Biochemist: The target is SpoIVB peptidase from Intestinibacillus sp. NTUH-41-i26, with this sequence: MASDGEVHTGKAVILSNIDGDETKEYEIEILKLMPDARDGRDMLIRITDAGLLAKTGGIVQGMSGSPILQNGKIVGAVTHVLVNNPAEGYGILISNMLDEVLPNVTENAS

The starting minibinder is: SRGEKIFYKEMEKVRKELEKEIEKLPKKYRKLMRKKLDRMMKKVKKRAKLIDREQPDLSPEERLKIQLRLLNVYHLAFLDLIKKYQ

In silico complex, binder last:
């Protein structure tokens, strides 16, 4: 597992195996960080992967639980899919998964 | 259910593996890390139950796959936390 890293808005990926048995990276963008949320909606994310958008229109329910990576580090996991807007969804931050305050969780990269 | 039993068995497997890693830490950190592990395992169970409630239309196989994927994220995150205390 990668060392401490800063979580920020901007480019990220989801690792998922929704297309067969192989785990693939799908490009996303973290649109907003809400670290004080208590319902597992710490991140608003958007699918930007052109292939996934063309195939499914965005996030599907089977992607729940998929790790979210930024700069090669796991920063969270997908928690919610928006049925009426499948290009967007929510994720939970690692800090809230572990009940830890991670240093340098910021939104200054966007 | 069969999926629920599989998930709880995997949770216990993860707990035992992490307990072994905690025992490798300096003695002064072990109690703290066991407490954090207990809290994390409760959160894992809670999050898994939310998947059951929020996505009731998933097949049992899809639900288990999601729950195990989530467990693995917790597992890897806790290993990284342990490294900070080594």
């Amino acid at each position: 597992m990668a060392s401490d890293g800063e979580v920020h808005t901007g480019k990220a990926v989801i690792l998922s195996n929704i297309d067969g048995d192989e785990t693939k990276e799908y490009e996303i963008e973290i649109l907003k960080l809400m670290p004080d949320a208590r319902d597992g909606r710490d991140m608003l994310i958007r699918i930007t992967d052109a292939g996934l958008l063309a195939k499914t229109g965005g996030i599907v329910q089977g992607m729940s639980g998929s790790p979210i990576l930024q700069n090669g580090k796991i920063v969270g996991a997908v928690t919610h899919v928006l049925v009426n807007n499948p290009a967007e969804g929510y994720g939970i931050l690692i800090s809230n998964m572990l009940d830890e305050v991670l240093p340098n969780v910021t939104e200054n990269a966007s | 259910s069969r999926g629920e039993k599989i998930f709880y068995k995997e949770m216990e497997k993860v707990r035992k593996e992490l307990e072994k890693e905690i025992e490798k830490l300096p003695k002064k950190y072990r109690k703290l890390m066991r407490k954090k592990l207990d809290r994390m395992m409760k959160k894992v169970k809670k999050r898994a139950k939310l998947i059951d409630r929020e996505q009731p239309d998933l097949s049992p196989e899809e639900r288990l796959k999601i729950q195990l994927r989530l467990l693995n994220v917790y597992h890897l995150a806790f290993l990284d936390l342990i490294k900070k205390y080594q």

Structural biologist: All structures and binding changes here are computed, not measured, and reflect how a prediction model rates each variant's interface.

Biochemist: What does the first step, R69H in the binder's third helix, do?

Structural biologist: It brings a large predicted loss. Arginine hydrogen-bonds to the target's N17 and the backbone of G62 and S64, and rests against G65, S66 and P67. With histidine, the binder cannot be placed reliably. A shorter, mostly neutral side chain probably serves those backbone groups poorly.

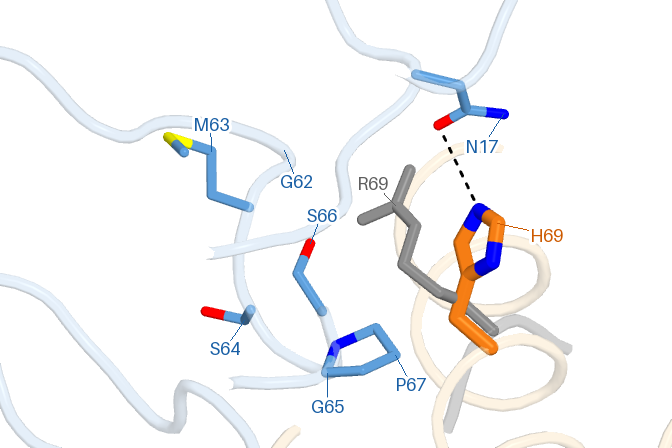
R69H near target N17 and G62 to P67, with the old side chain gray, the new one orange and target residues blue. The close-ups each come from a single predicted structure, whose polar contacts are dashed; the text goes by what most predictions agree on, which may be fewer bonds.

Biochemist: And E54M, in the second helix?

Structural biologist: Predicted affinity falls. Glutamate hydrogen-bonds to the target's H80, a role methionine is ill suited to, and the binding arrangement becomes uncertain.

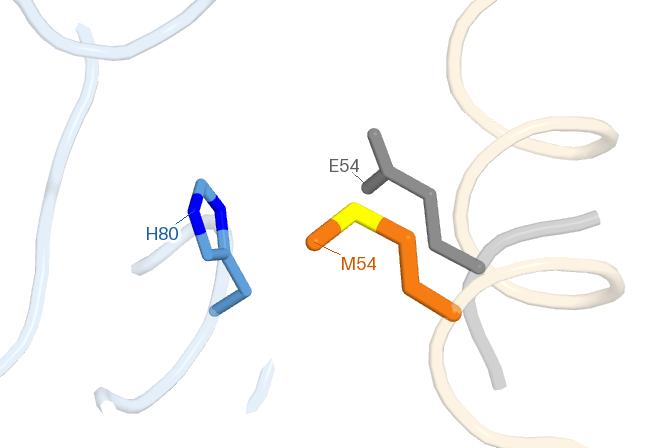
E54M beside target H80.

Biochemist: What about L58V/R69L?

Structural biologist: It scores far below the starting design, with no dependable placement. Binder loop residue L58 only grazes the target's Q61, so I suspect position 69, where leucine cannot make arginine's hydrogen bonds.

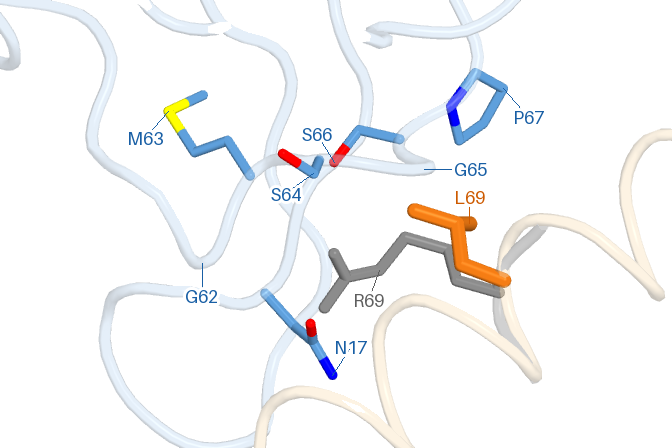
R69L, laid onto the earlier design's pose, near target N17 and G62 to P67.

Biochemist: How does L81F/K84L fare, at the end of the third helix?

Structural biologist: The modelled interaction gets weaker, and its geometry is unclear. L81 lies against the target's L98 and E100, while K84 just brushes its D4. Phenylalanine may be too bulky, though either substitution could be responsible.

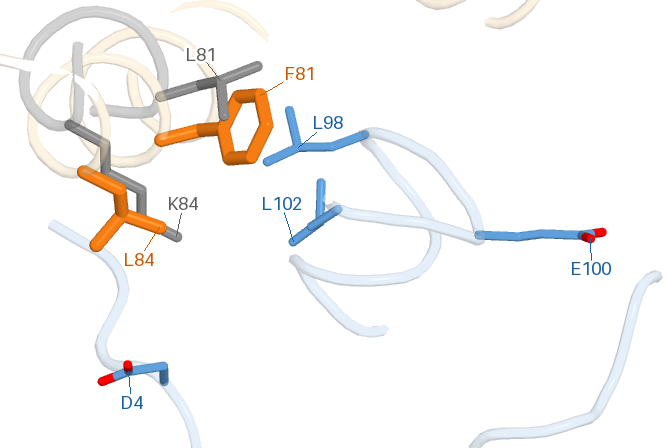
L81F/K84L with target D4, L98, E100 and L102.

Biochemist: And K65Y/I66E, early in that helix?

Structural biologist: Predicted affinity falls sharply, and no convincing complex emerges. K65 only skims the target's N17 and G20, but I66 sits against its G62 and S64. Burying a negative charge near those backbone carbonyls could be costly.

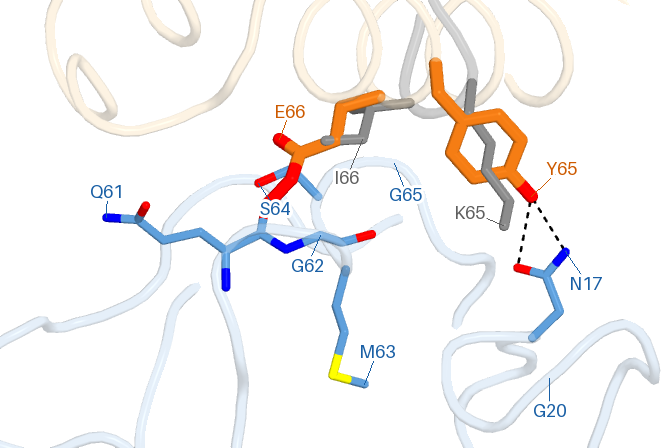
K65Y/I66E with target N17, G20 and Q61 to G65.

Biochemist: What happens with K43R/A77M, in the second and third helices?

Structural biologist: It is far inferior by the score, and the binder's position is unresolved. K43 contacts the target's D99, and binder A77 nestles against target I94 and L98. Arginine keeps the charge, so crowding by methionine seems the likelier cause.

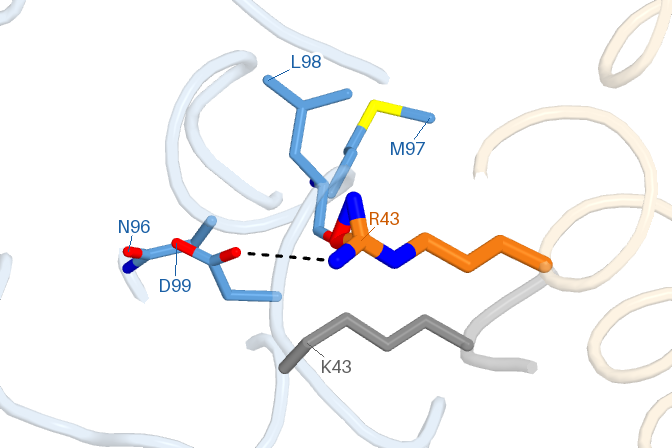
K43R near target N96 to D99.

Biochemist: What does K49E/R69K do?

Structural biologist: It gives a predicted gain and becomes the current lead. Position 49, in the second helix, has no consistent target contact either way. K69 gives up arginine's bond to target N17, but hydrogen-bonds to the G62 backbone and S66 and lies against G65. Binder E54 also settles against target H80. A long, positive side chain seems to suit this site, although the substitutions cannot be credited separately.

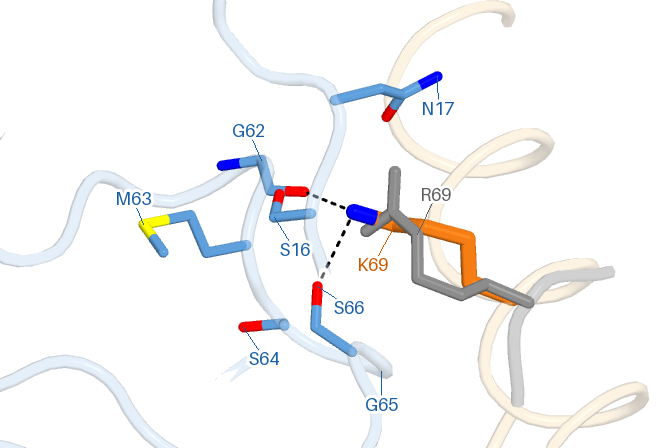
R69K with target S16, N17 and G62 to S66.

Biochemist: And Y74L/L81V, both in the third helix?

Structural biologist: It scores about level with the current lead and is not kept. Leucine preserves tyrosine's contact with target M97, while the shorter valine keeps target E100 but loses L98. Contacts gained and lost elsewhere may cancel out.

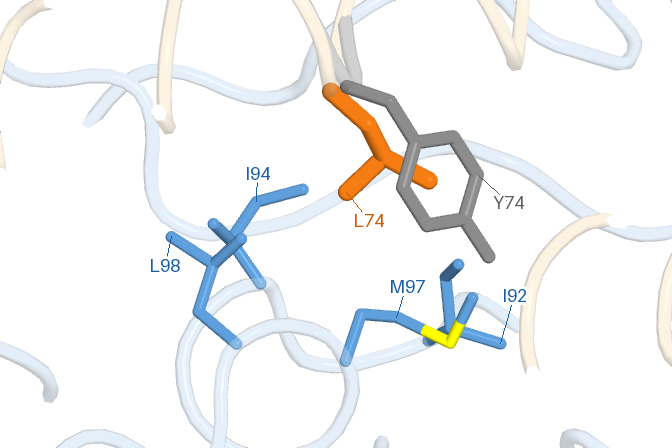
Y74L with target I92, I94, M97 and L98.

Biochemist: What about L70Y, in the same helix?

Structural biologist: Predicted affinity rises greatly, making this the current lead. Leucine meets only the target's G65. Tyrosine spreads across target S64, G65, A77 and T79 and hydrogen-bonds to the V78 backbone. The ring apparently fills unused space, with its hydroxyl reaching a polar partner on the strand.

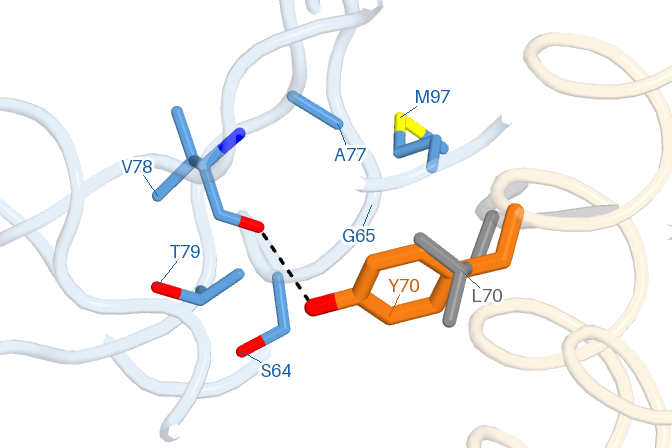
L70Y with target S64, G65, A77 to T79 and M97.

Biochemist: How does E54Y compare?

Structural biologist: It scores below the current lead. Tyrosine leans on the target's H80 without glutamate's hydrogen bond. Binder K69 also loses a bond to the target's S64 backbone, and Y70 loses touch with T79, so the ring may unsettle neighboring contacts.

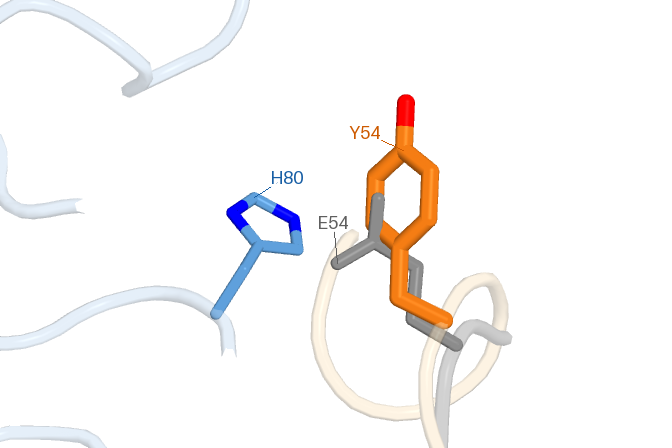
E54Y beside target H80.

Biochemist: And M40W/Q55Y, in the second helix and the following loop?

Structural biologist: The modelled interaction gets much weaker. Tryptophan keeps methionine's contact with target L98 and adds M1, while position 55 switches its backbone partner from target Q61 to T79. The binder shifts, and its K36 no longer lies against target E100. The larger side chains may push it out of register.

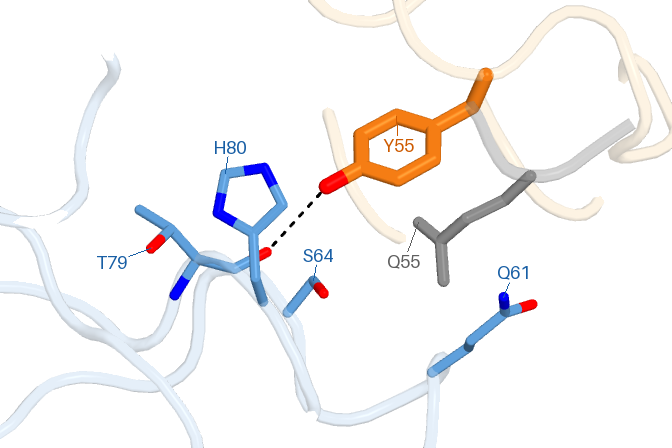
Q55Y with target Q61, S64, T79 and H80.

Biochemist: What comes of R39K/A77P?

Structural biologist: A large predicted loss. In the second helix, R39 rests on target D99, whereas lysine merely grazes M97. Proline keeps target I94 but trades L98 for I74. The binder moves, breaking the salt bridge from its K36 to target E100. Proline lacks a backbone NH and could distort the third helix.

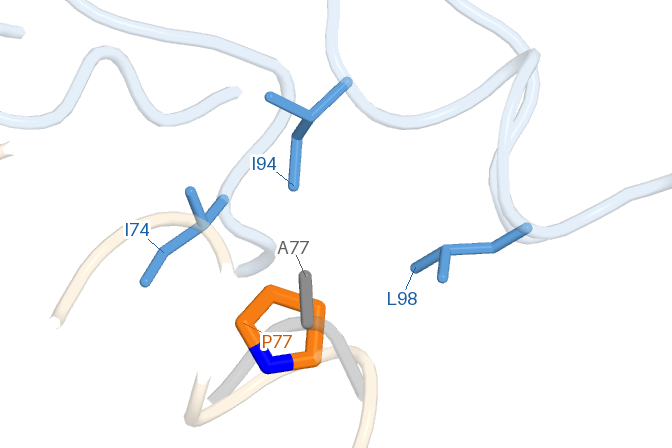
A77P with target I74, I94 and L98.

Biochemist: And E54R/F78L?

Structural biologist: It scores far below the current lead. Arginine still hydrogen-bonds to target H80, and leucine, in the third helix, engages target L98 more than phenylalanine does. Those contacts don't explain the result, but farther away binder K36 and R39 let go of target E100 and D99.

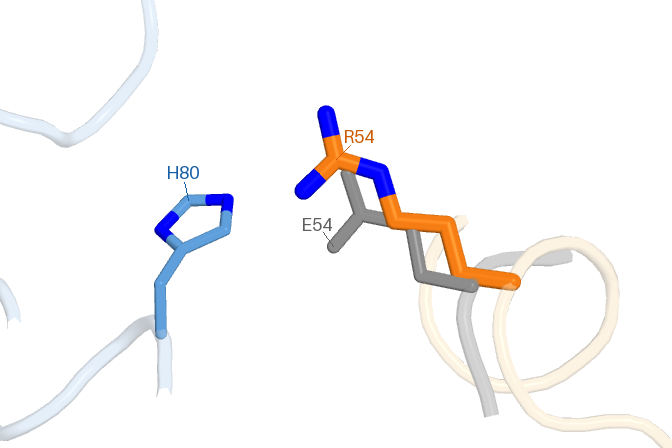
E54R beside target H80.

Biochemist: What about R47L/L76H, in the second and third helices?

Structural biologist: Predicted affinity falls steeply, leaving no trustworthy binding geometry. R47 lightly touches the target's G40, T79 and I92, and L76 sits against its I74. Polar histidine may suit that hydrophobic neighbor poorly, but losing arginine could matter too.

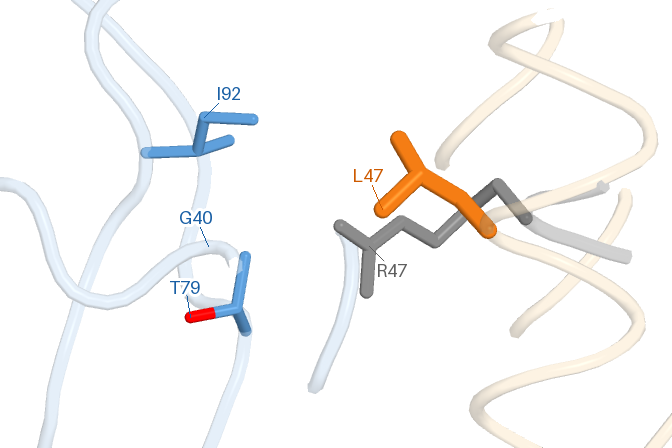
R47L with target G40, T79 and I92.

Biochemist: How does G3M/D80Q do?

Structural biologist: It is superior by the score and becomes the current lead. Position 3, in the first helix, stays off the interface. In the third helix, D80 has no consistent partner in the previous lead, whereas glutamine lies against target I74 and hydrogen-bonds to its backbone. Binder K43 gains a bond to target N96, and Q55 and L58 close on target Q61. The longer, neutral amide plausibly helps, though G3M may contribute.

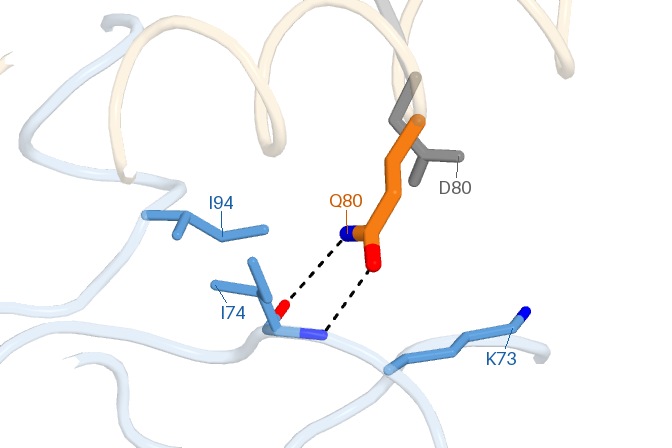
D80Q with target K73, I74 and I94.

Biochemist: And Y8K/Q55F?

Structural biologist: The modelled interaction gets weaker. Position 8, in the first helix, has no lasting target contact. Phenylalanine touches target Q61 and S64 but cannot reproduce glutamine's hydrogen bonds to them, a likely cost. Binder K43 also loses its bonds to target N96.

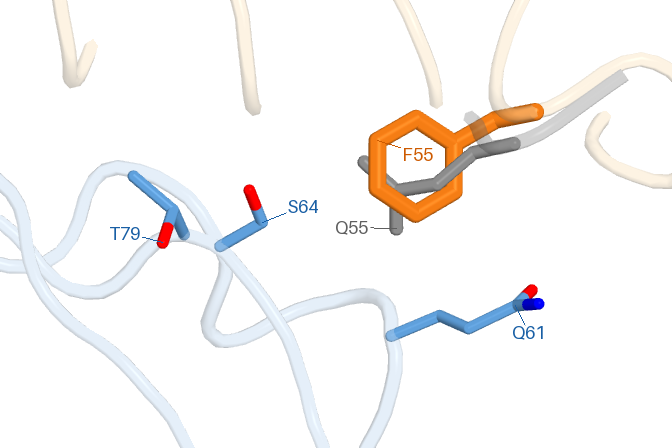
Q55F with target Q61, S64 and T79.

Biochemist: What does M40L/A77N do?

Structural biologist: It is far inferior by the score, with no reliable docking arrangement. Binder M40 and A77 both contact target L98, and A77 also meets I94. A larger, polar asparagine probably fits that hydrophobic patch badly, though leucine's effect is not isolated.

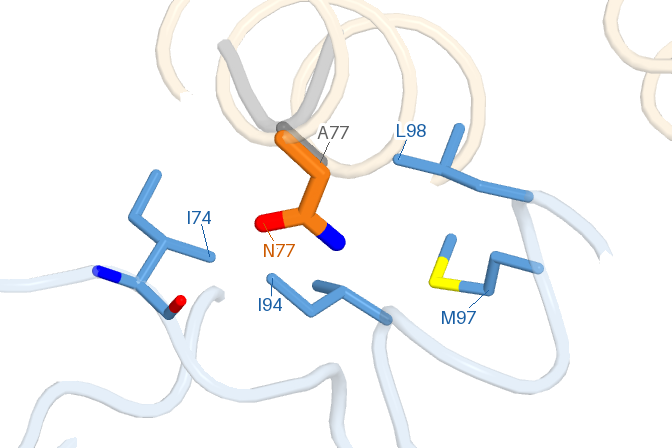
A77N, laid onto the earlier design's pose, with target I74, I94, M97 and L98.

Biochemist: And Y8K/Y70F?

Structural biologist: That is a predicted loss. Position 8 again stays clear of the target. Phenylalanine keeps the ring contacts with target S64, G65, A77 and T79 but loses the bond to the V78 backbone. This suggests the hydroxyl matters, although Y8K is never seen alone.

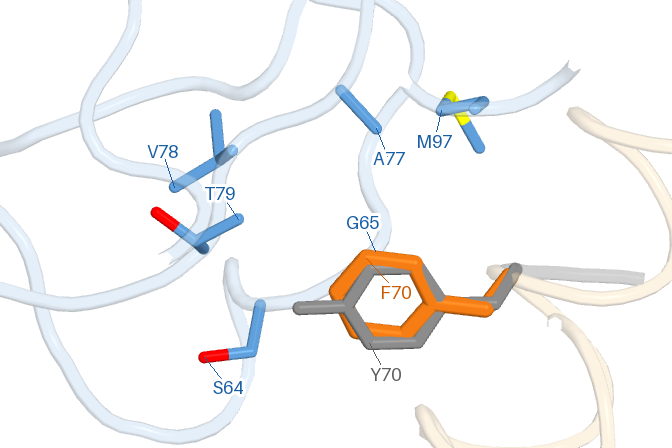
Y70F with target S64, G65, A77 to T79 and M97.

Biochemist: Which design is best overall?

Structural biologist: The one carrying G3M/K49E/R69K/L70Y/D80Q, which scores far above the start and has a confidently predicted interface. Its sequence is: SRMEKIFYKEMEKVRKELEKEIEKLPKKYRKLMRKKLDRMMKKVKKRAELIDREQPDLSPEERLKIQLKYLNVYHLAFLQLIKKYQ

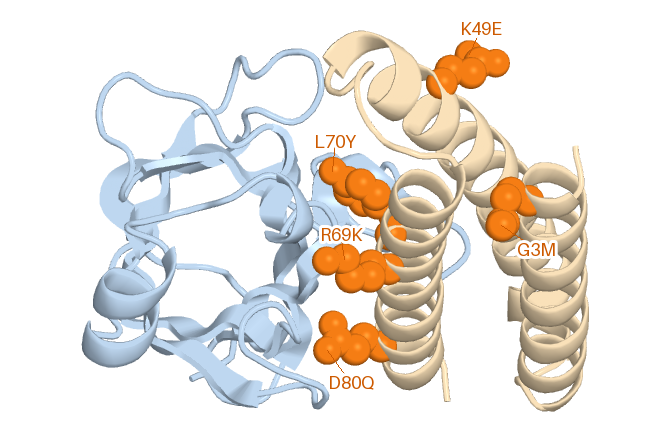
The whole final complex, with the target pale blue, the binder pale orange and side chains differing from the start as orange spheres.

Biochemist: So what does this target want from a binder?

Structural biologist: The predictions favor side chains that reach its exposed backbone: a long, positive K69 toward target G62 and S64, Y70 covering the strand and bonding to V78, and the amides Q55 and Q80 at target Q61 and I74. Binder M40, V73, Y74, L76, A77 and L81 cover the hydrophobic surface around target P67, I74, I94, M97 and L98. Positive K36, R39 and K43 face the target's acidic D99 and E100.

They disfavor histidine or leucine at binder position 69 and every replacement tried for E54, although its bond to target H80 is not a steady feature of the final model. Aromatic rings at 55, an acid at 66, histidine at 76, and larger residues or proline at 77 also look best avoided, but that evidence comes from paired substitutions.